The target is a NIPSNAP family protein from Streptomyces.

Target sequence: MITCVVEYTIDAAKIDAFERFAERWMTLVEEHGGTHHGYFLPAEGASDKALALFSFPSLAAYERYRELFGRHPDFVAADRIRDDSGCVLRYERTFMRPLLPRRD

Starting minibinder sequence: MSERQRRLEEARREYAERVEASGSVMAMMDFLDYLTYLDLLAASGDDREFLERLIREVVRDLERLAEKNPRLREEWERYLRRHGRRRSQ

In silico complex, binder last:
């Protein structure tokens, strides 16, 4: 399992657009082979930082998901929320190995 | 050329078309990040050569778009600074 960690720098004045972008993206990940662990939005401290975490069972599963980005209408529509509003100023993506709490 | 390679070339064209409609290169820069990730993971040989060629083509497309539009130039220059790349022509 591999976890994608995305750190966003956002325009805080456009937080509503960022929330719509995030809600669409959480659905897309879940529909296309991933597990989304959530978006984390500013509360106290920096007003312009957000974090998203989601996982795929393998790099191959992640690659299949990525093949949809330029072509699938729902992915294009989600990207348009970001692009038309300018809510994301920049982002950084890191792939990490998850160490998750046990469930039993 | 493999099926995956063919799909990546098609995606490049689709991203370029989307810039004209959206006025932003962020999706193309995200695609460039993905290609760079695939290149780092590629074994030696034909696949790495393909990815490096495709990366150069996407960078060239981004540079052409940045020359035409000051907003796109700012997005592209910010990307280059973040990734430690030299400002280019």

All structures and binding outcomes here come from computational prediction, not from measurement.

## Trial 1: Y15G

Binder Y15, in helix 1, rests against target G70 and hydrogen-bonds to its backbone. What does Y15G do to affinity relative to the baseline, the best design so far?

Prediction: It lowers it sharply, and the model cannot place the binder reliably. Glycine removes the ring and hydroxyl, and probably loosens the helix too.

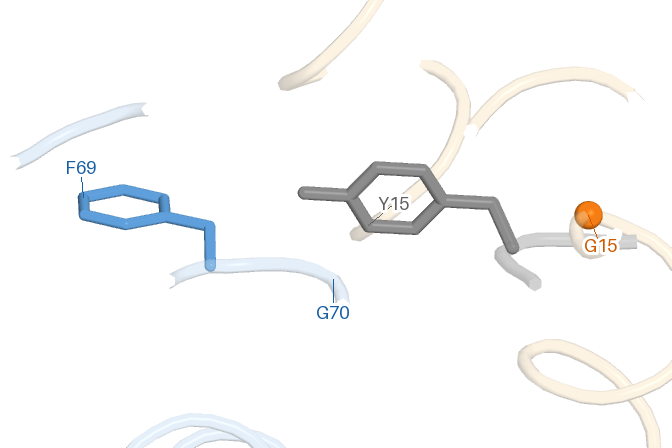
Y15G near target F69 and G70, with the old side chain gray, the new one orange and target residues blue. Each close-up shows one of several predicted models, with close polar atoms joined by dashes; only those that persist from model to model count as bonds in the text.

## Trial 2: R7V and M29F

Binder R7, in helix 1, forms a salt bridge with target E67, while binder M29, in helix 2, has no steady contact. Are R7V and M29F together favourable or unfavourable for binding?

Prediction: Strongly unfavourable, with no dependable pose. Valine cannot keep the salt bridge and phenylalanine may crowd the interface, but their effects cannot be separated.

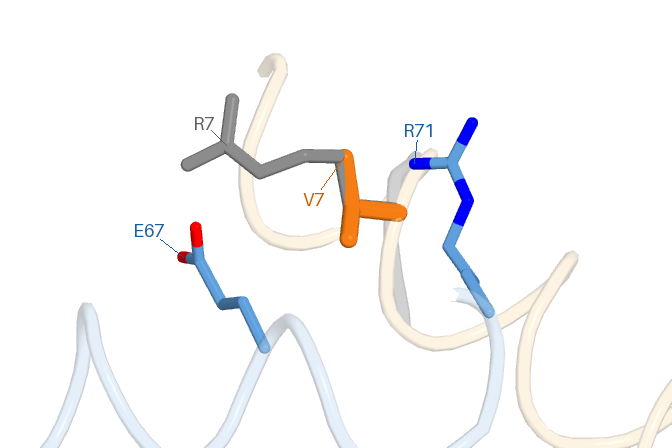
R7V with target E67 and R71.

## Trial 3: M26E

Binder M26, in helix 2, nestles against target R82, V88 and Y91. Is M26E a stronger or weaker binder than the baseline?

Prediction: Much weaker, and its placement is uncertain. Burying a charge against valine and tyrosine is probably costly, even with an arginine nearby.

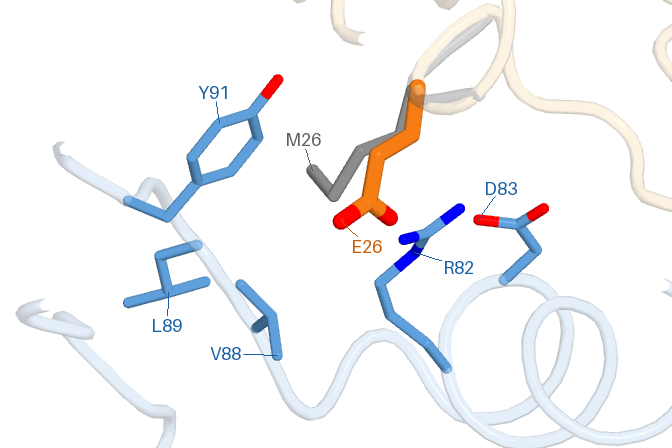
M26E among target R82, V88 and Y91.

## Trial 4: S24Y

Binder S24, in the loop after helix 1, lies against target D83 and hydrogen-bonds to it. Would S24Y make a stronger or weaker candidate?

Prediction: Far weaker, it seems, as no clear binding mode emerges. Tyrosine may be too large to sit where serine does.

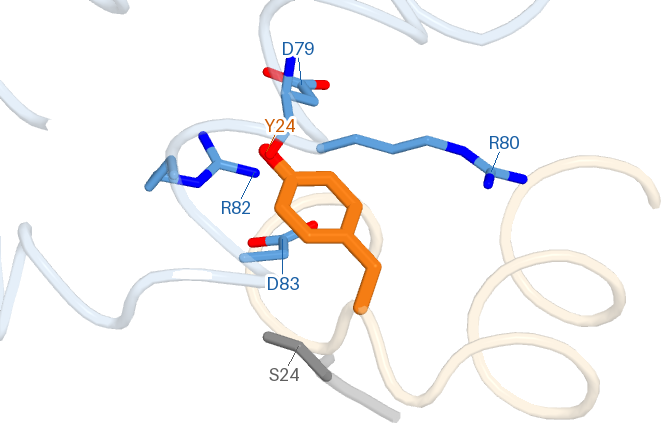
S24Y near target R80, R82 and D83.

## Trial 5: S22F

Binder S22, at the end of helix 1, grazes target D83 and D84. What does S22F do to affinity?

Prediction: It lowers it greatly, leaving the pose unresolved. A large nonpolar ring likely fits poorly beside these acidic residues.

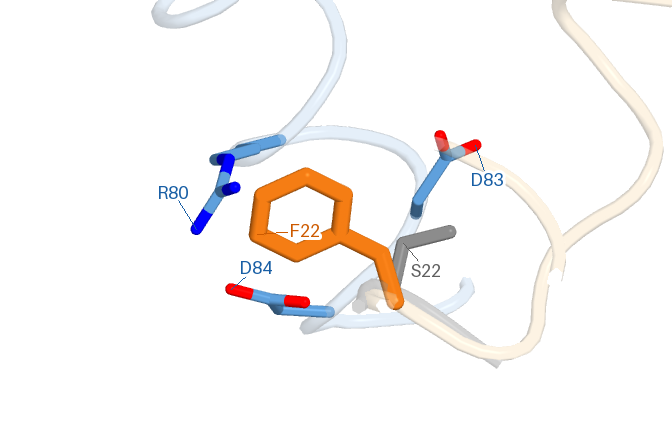
S22F near target R80, D83 and D84.

## Trial 6: Y34M

Binder Y34, in helix 2, lies across target Y62, E63 and R66. Is Y34M favourable or unfavourable for binding?

Prediction: Very unfavourable, and the modelled complex is unreliable. Flexible methionine probably cannot replace the ring's broad, flat contact with this target helix.

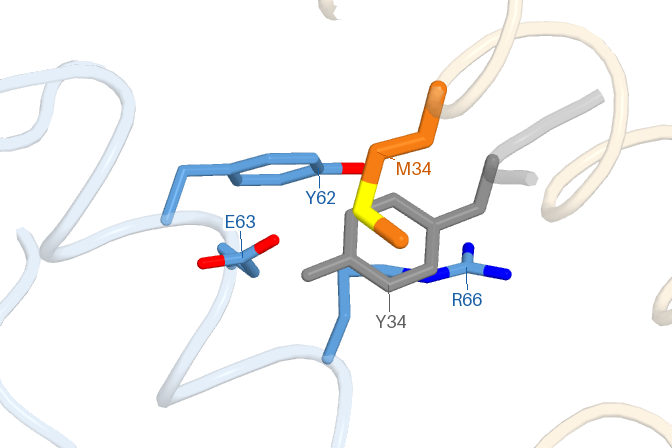
Y34M with target Y62, E63 and R66.

## Trial 7: R7N and D30M

Binder R7 pairs with target E67. Binder D30, in helix 2, forms salt bridges with target R66 and R93, and both touches and hydrogen-bonds to target Y91. Is the variant with R7N and D30M stronger or weaker than the baseline?

Prediction: Much weaker, with no trustworthy pose. Both substitutions remove a complementary charge, so either or both could be responsible.

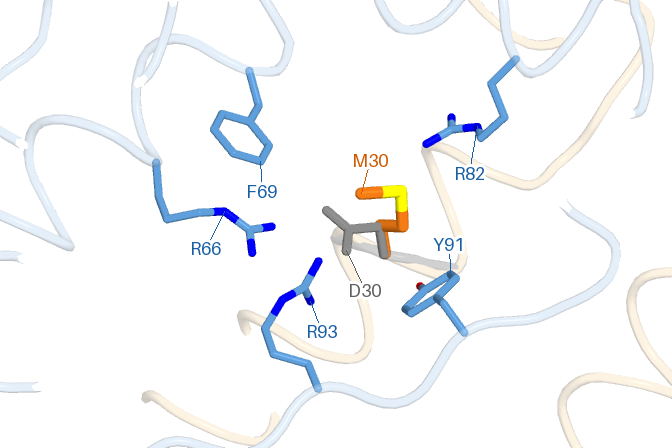
D30M among target R66, Y91 and R93.

## Trial 8: V19A and S22T

In binder helix 1, V19 has no steady contact and S22 brushes target D83 and D84. Would V19A with S22T make a stronger or weaker candidate?

Prediction: Stronger, it seems, and this becomes the baseline. Binder A19 still has no steady contact, but T22 leans on target R80. Binder R71 and R78 gain hydrogen bonds to the backbone of target D83 and L89, respectively. Threonine may add packing without phenylalanine's bulk, though neither substitution can be credited alone.

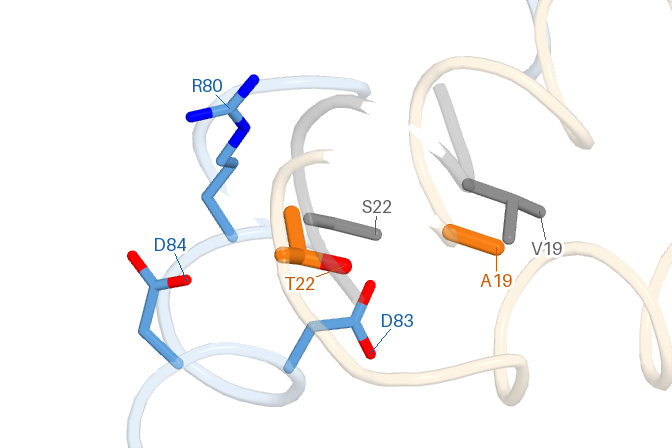
S22T and V19A, with target R80, D83 and D84.

## Trial 9: S24R

Binder loop residue S24 still sits against target D83. What does S24R do to affinity?

Prediction: It lowers it steeply, and the binder finds no convincing position. Arginine could in principle pair with aspartate, but this result and S24Y suggest there is room only for a small side chain.

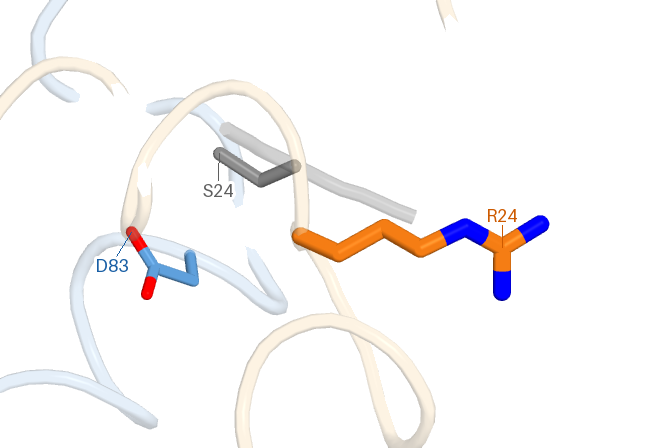
S24R beside target D83.

## Trial 10: R86P

Binder R86, in the loop near the C-terminus, has no steady target contact. Is R86P favourable or unfavourable for binding?

Prediction: Unfavourable. The proline makes no steady contact either, yet binder R82 loses its hydrogen bond to the backbone of target Y91 and approaches the like-charged target R90. Binder D30 and Y37 also lose contacts with target R66 and Y62, respectively. Proline may disturb the end of the preceding helix, though that is only an inference.

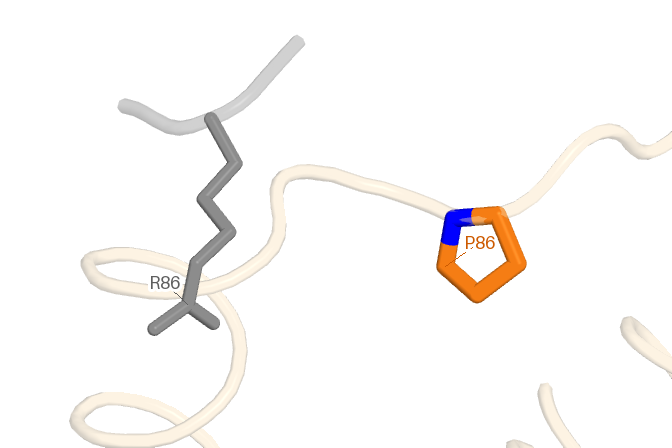
R86P, with no target residue close enough to be drawn.

## Trial 11: R7Y and M26A

Binder R7 pairs with target E67, and binder M26 fits against target R82, V88 and Y91. Is the variant with R7Y and M26A stronger or weaker than the baseline?

Prediction: Far weaker, without a reliable pose. Tyrosine gives up the charge and alanine most of the packing. Alanine alone might suffice, given the M26E result, but this pair cannot show that.

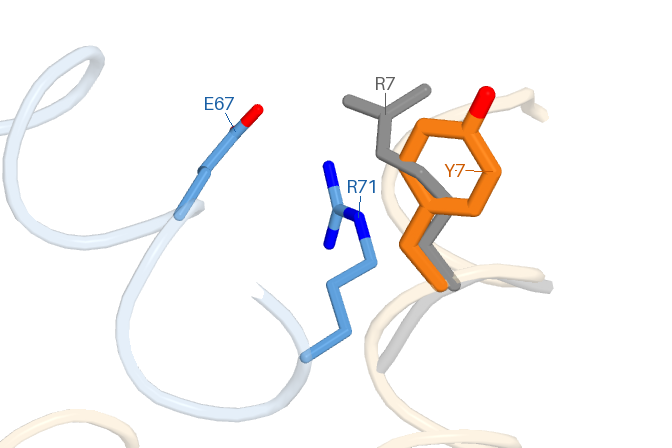
R7Y with target E67 and R71.

## Trial 12: L8F

Binder L8, in helix 1, makes no steady contact with the target. Would L8F make a stronger or weaker candidate?

Prediction: Much stronger, it seems, and it becomes the baseline. Binder F8 only skims target E63, but the pose shifts. Binder R4 gains packing against target E63, M26 against target R90, and L38 against target L59. Meanwhile binder Y15 leaves target G70, and R18 leaves target V76. The ring's own contact explains little, so it may work by reseating the helices.

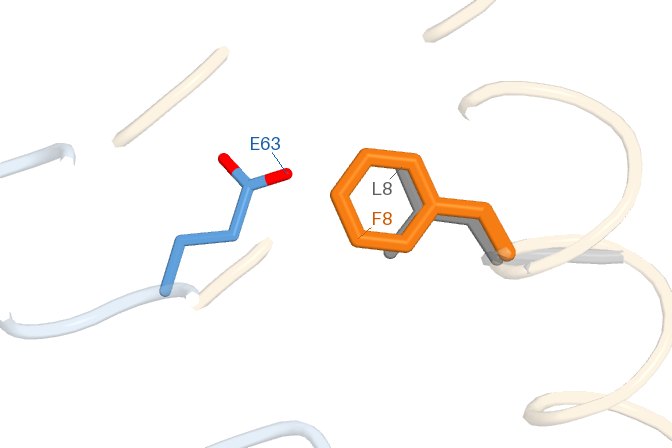
L8F near target E63.

## Trial 13: E14D

Binder E14, in helix 1, forms a salt bridge with target R71. What does E14D do to affinity?

Prediction: It lowers it. The salt bridge survives, but the pose moves. Binder R4 and F8 gain contacts with target E67, while packing is lost between binder R4 and target E63, M26 and target R90, and Y37 and target L59. The shorter acid may hold its partner only from a poorer position.

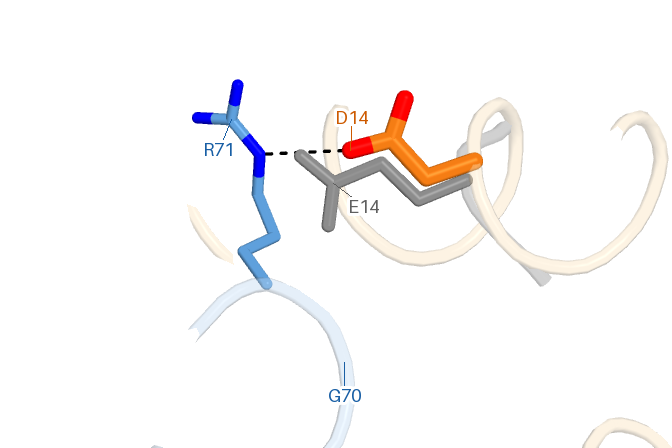
E14D with target G70 and R71.

## Trial 14: E14A

The baseline keeps the salt bridge between binder E14 and target R71. Is E14A favourable or unfavourable for binding?

Prediction: Unfavourable. Alanine loses the bridge and just reaches target G70, and the pose shifts with the same packing losses as in E14D. Glutamate's length, and not merely its charge, appears to matter.

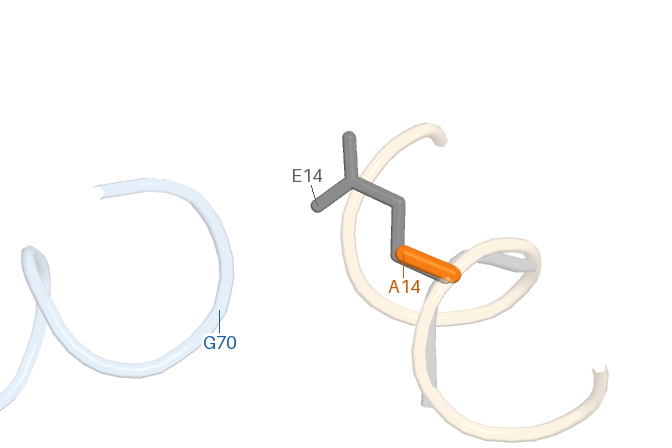
E14A near target G70.

## Trial 15: D33W

Binder D33, in helix 2, makes only glancing contact with target R93. Is D33W a stronger or weaker binder than the baseline?

Prediction: Much weaker, and no credible pose remains. Tryptophan is probably too bulky to fit between this helix and the target's strand.

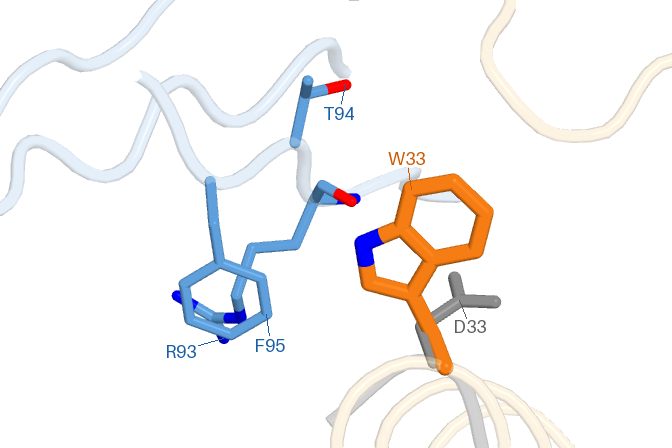
D33W near target R93, T94 and F95.

## Trial 16: M29N

Binder M29, in helix 2, still lacks a steady contact. Would M29N make a stronger or weaker candidate?

Prediction: Stronger, it seems, and it is the new baseline. Binder N29 settles against target R90 and Y91 and hydrogen-bonds to the Y91 backbone. A short amide plausibly suits the exposed polar groups of a strand. The pose shifts too: binder D30 trades target R66 and R93 for a salt bridge with target R82 and a hydrogen bond to target Y91. Binder M26 gains packing on target R82, while binder Y34 leaves target Y62.

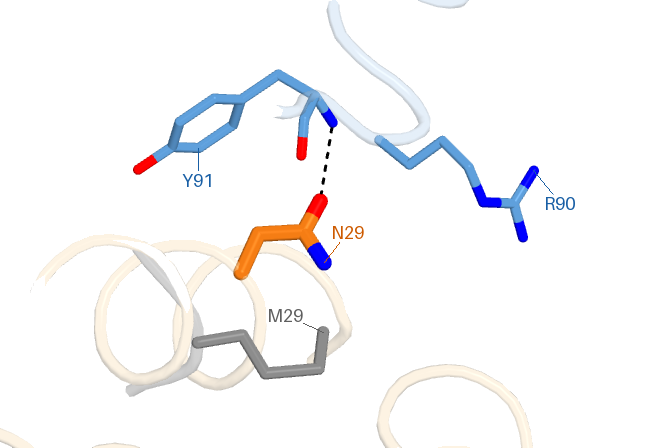
M29N with target R90 and Y91.

## Trial 17: D33S

Binder D33 now forms salt bridges with target R66 and R93 and lies against target Y91 and R93. What does D33S do to affinity?

Prediction: It leaves it about unchanged, so D33 stays. Serine hydrogen-bonds to both arginines, and binder Y15 gains a hydrogen bond to target R66. Together with D33W, this suggests that a small polar side chain matters more than charge here.

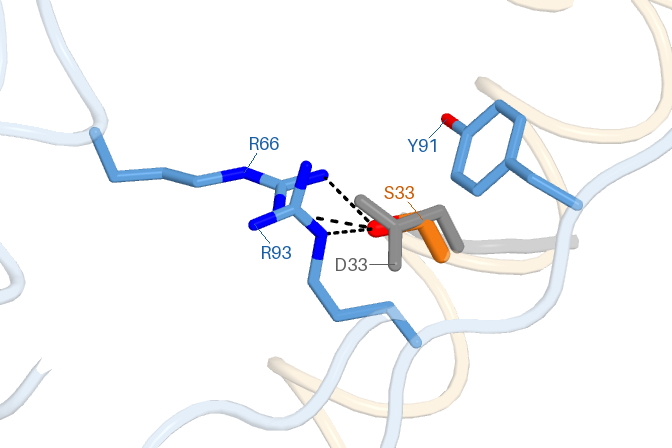
D33S among target R66, Y91 and R93.

## Trial 18: L40F

Binder L40, in helix 2, contacts target I2, L59 and F95. Is L40F favourable or unfavourable for binding?

Prediction: Neither; it looks neutral, and L40 stays. Phenylalanine meets the same residues, with minor contact changes elsewhere. This nonpolar patch seems to accept either side chain.

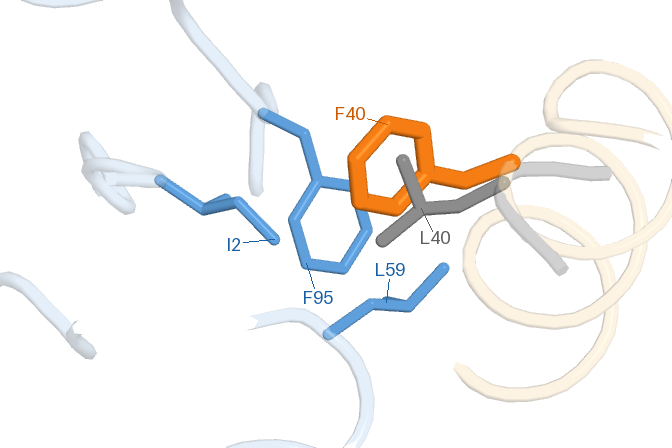
L40F among target I2, L59 and F95.

## What the target favours

The best design is that of trial 16. It carries L8F, V19A, S22T and M29N, and is predicted to bind far better than the start, with a confidently modelled interface.

Final sequence: MSERQRRFEEARREYAERAEATGSVMAMNDFLDYLTYLDLLAASGDDREFLERLIREVVRDLERLAEKNPRLREEWERYLRRHGRRRSQ

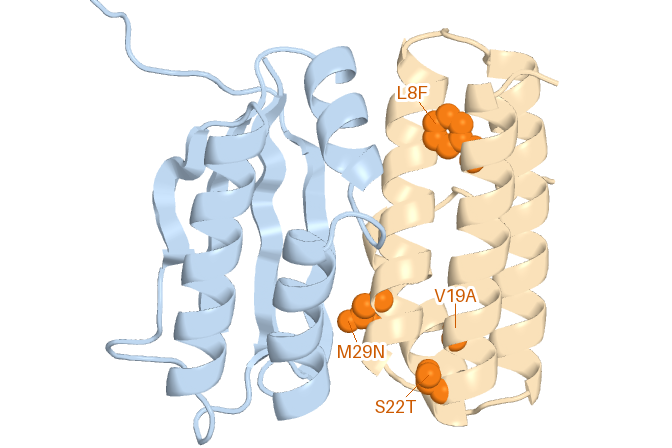
The final complex, with the target pale blue, the binder pale orange and side chains that differ from the start as orange spheres.

The predictions favour a binder whose helix 2 carries much of the interface. Nonpolar M26 fits against target R82, V88, R90 and Y91, and the N29 amide bonds to the target Y91 backbone. Binder D30 pairs with target R82, while position 33 suits a small polar residue facing target R66 and R93. Further along, binder Y37, L41 and either leucine or phenylalanine at 40 cover the patch formed by target I2, L59, Y62 and F95.

Helix 1 supplies complementary charges: binder R4 and R7 meet target E63 and E67, and binder E10 and E14 meet target R71, with glutamate preferred at 14. Phenylalanine at binder position 8 is favoured despite little direct contact. In helix 4, binder E75 pairs with target R90, and binder R82 with target E7 and E92, although these positions are not varied.

The predictions argue against bulky residues at binder positions 22, 24 and 33, glutamate at 26 and proline at 86. They also disfavour Y15G and Y34M, though both are tried only before the pose shifts.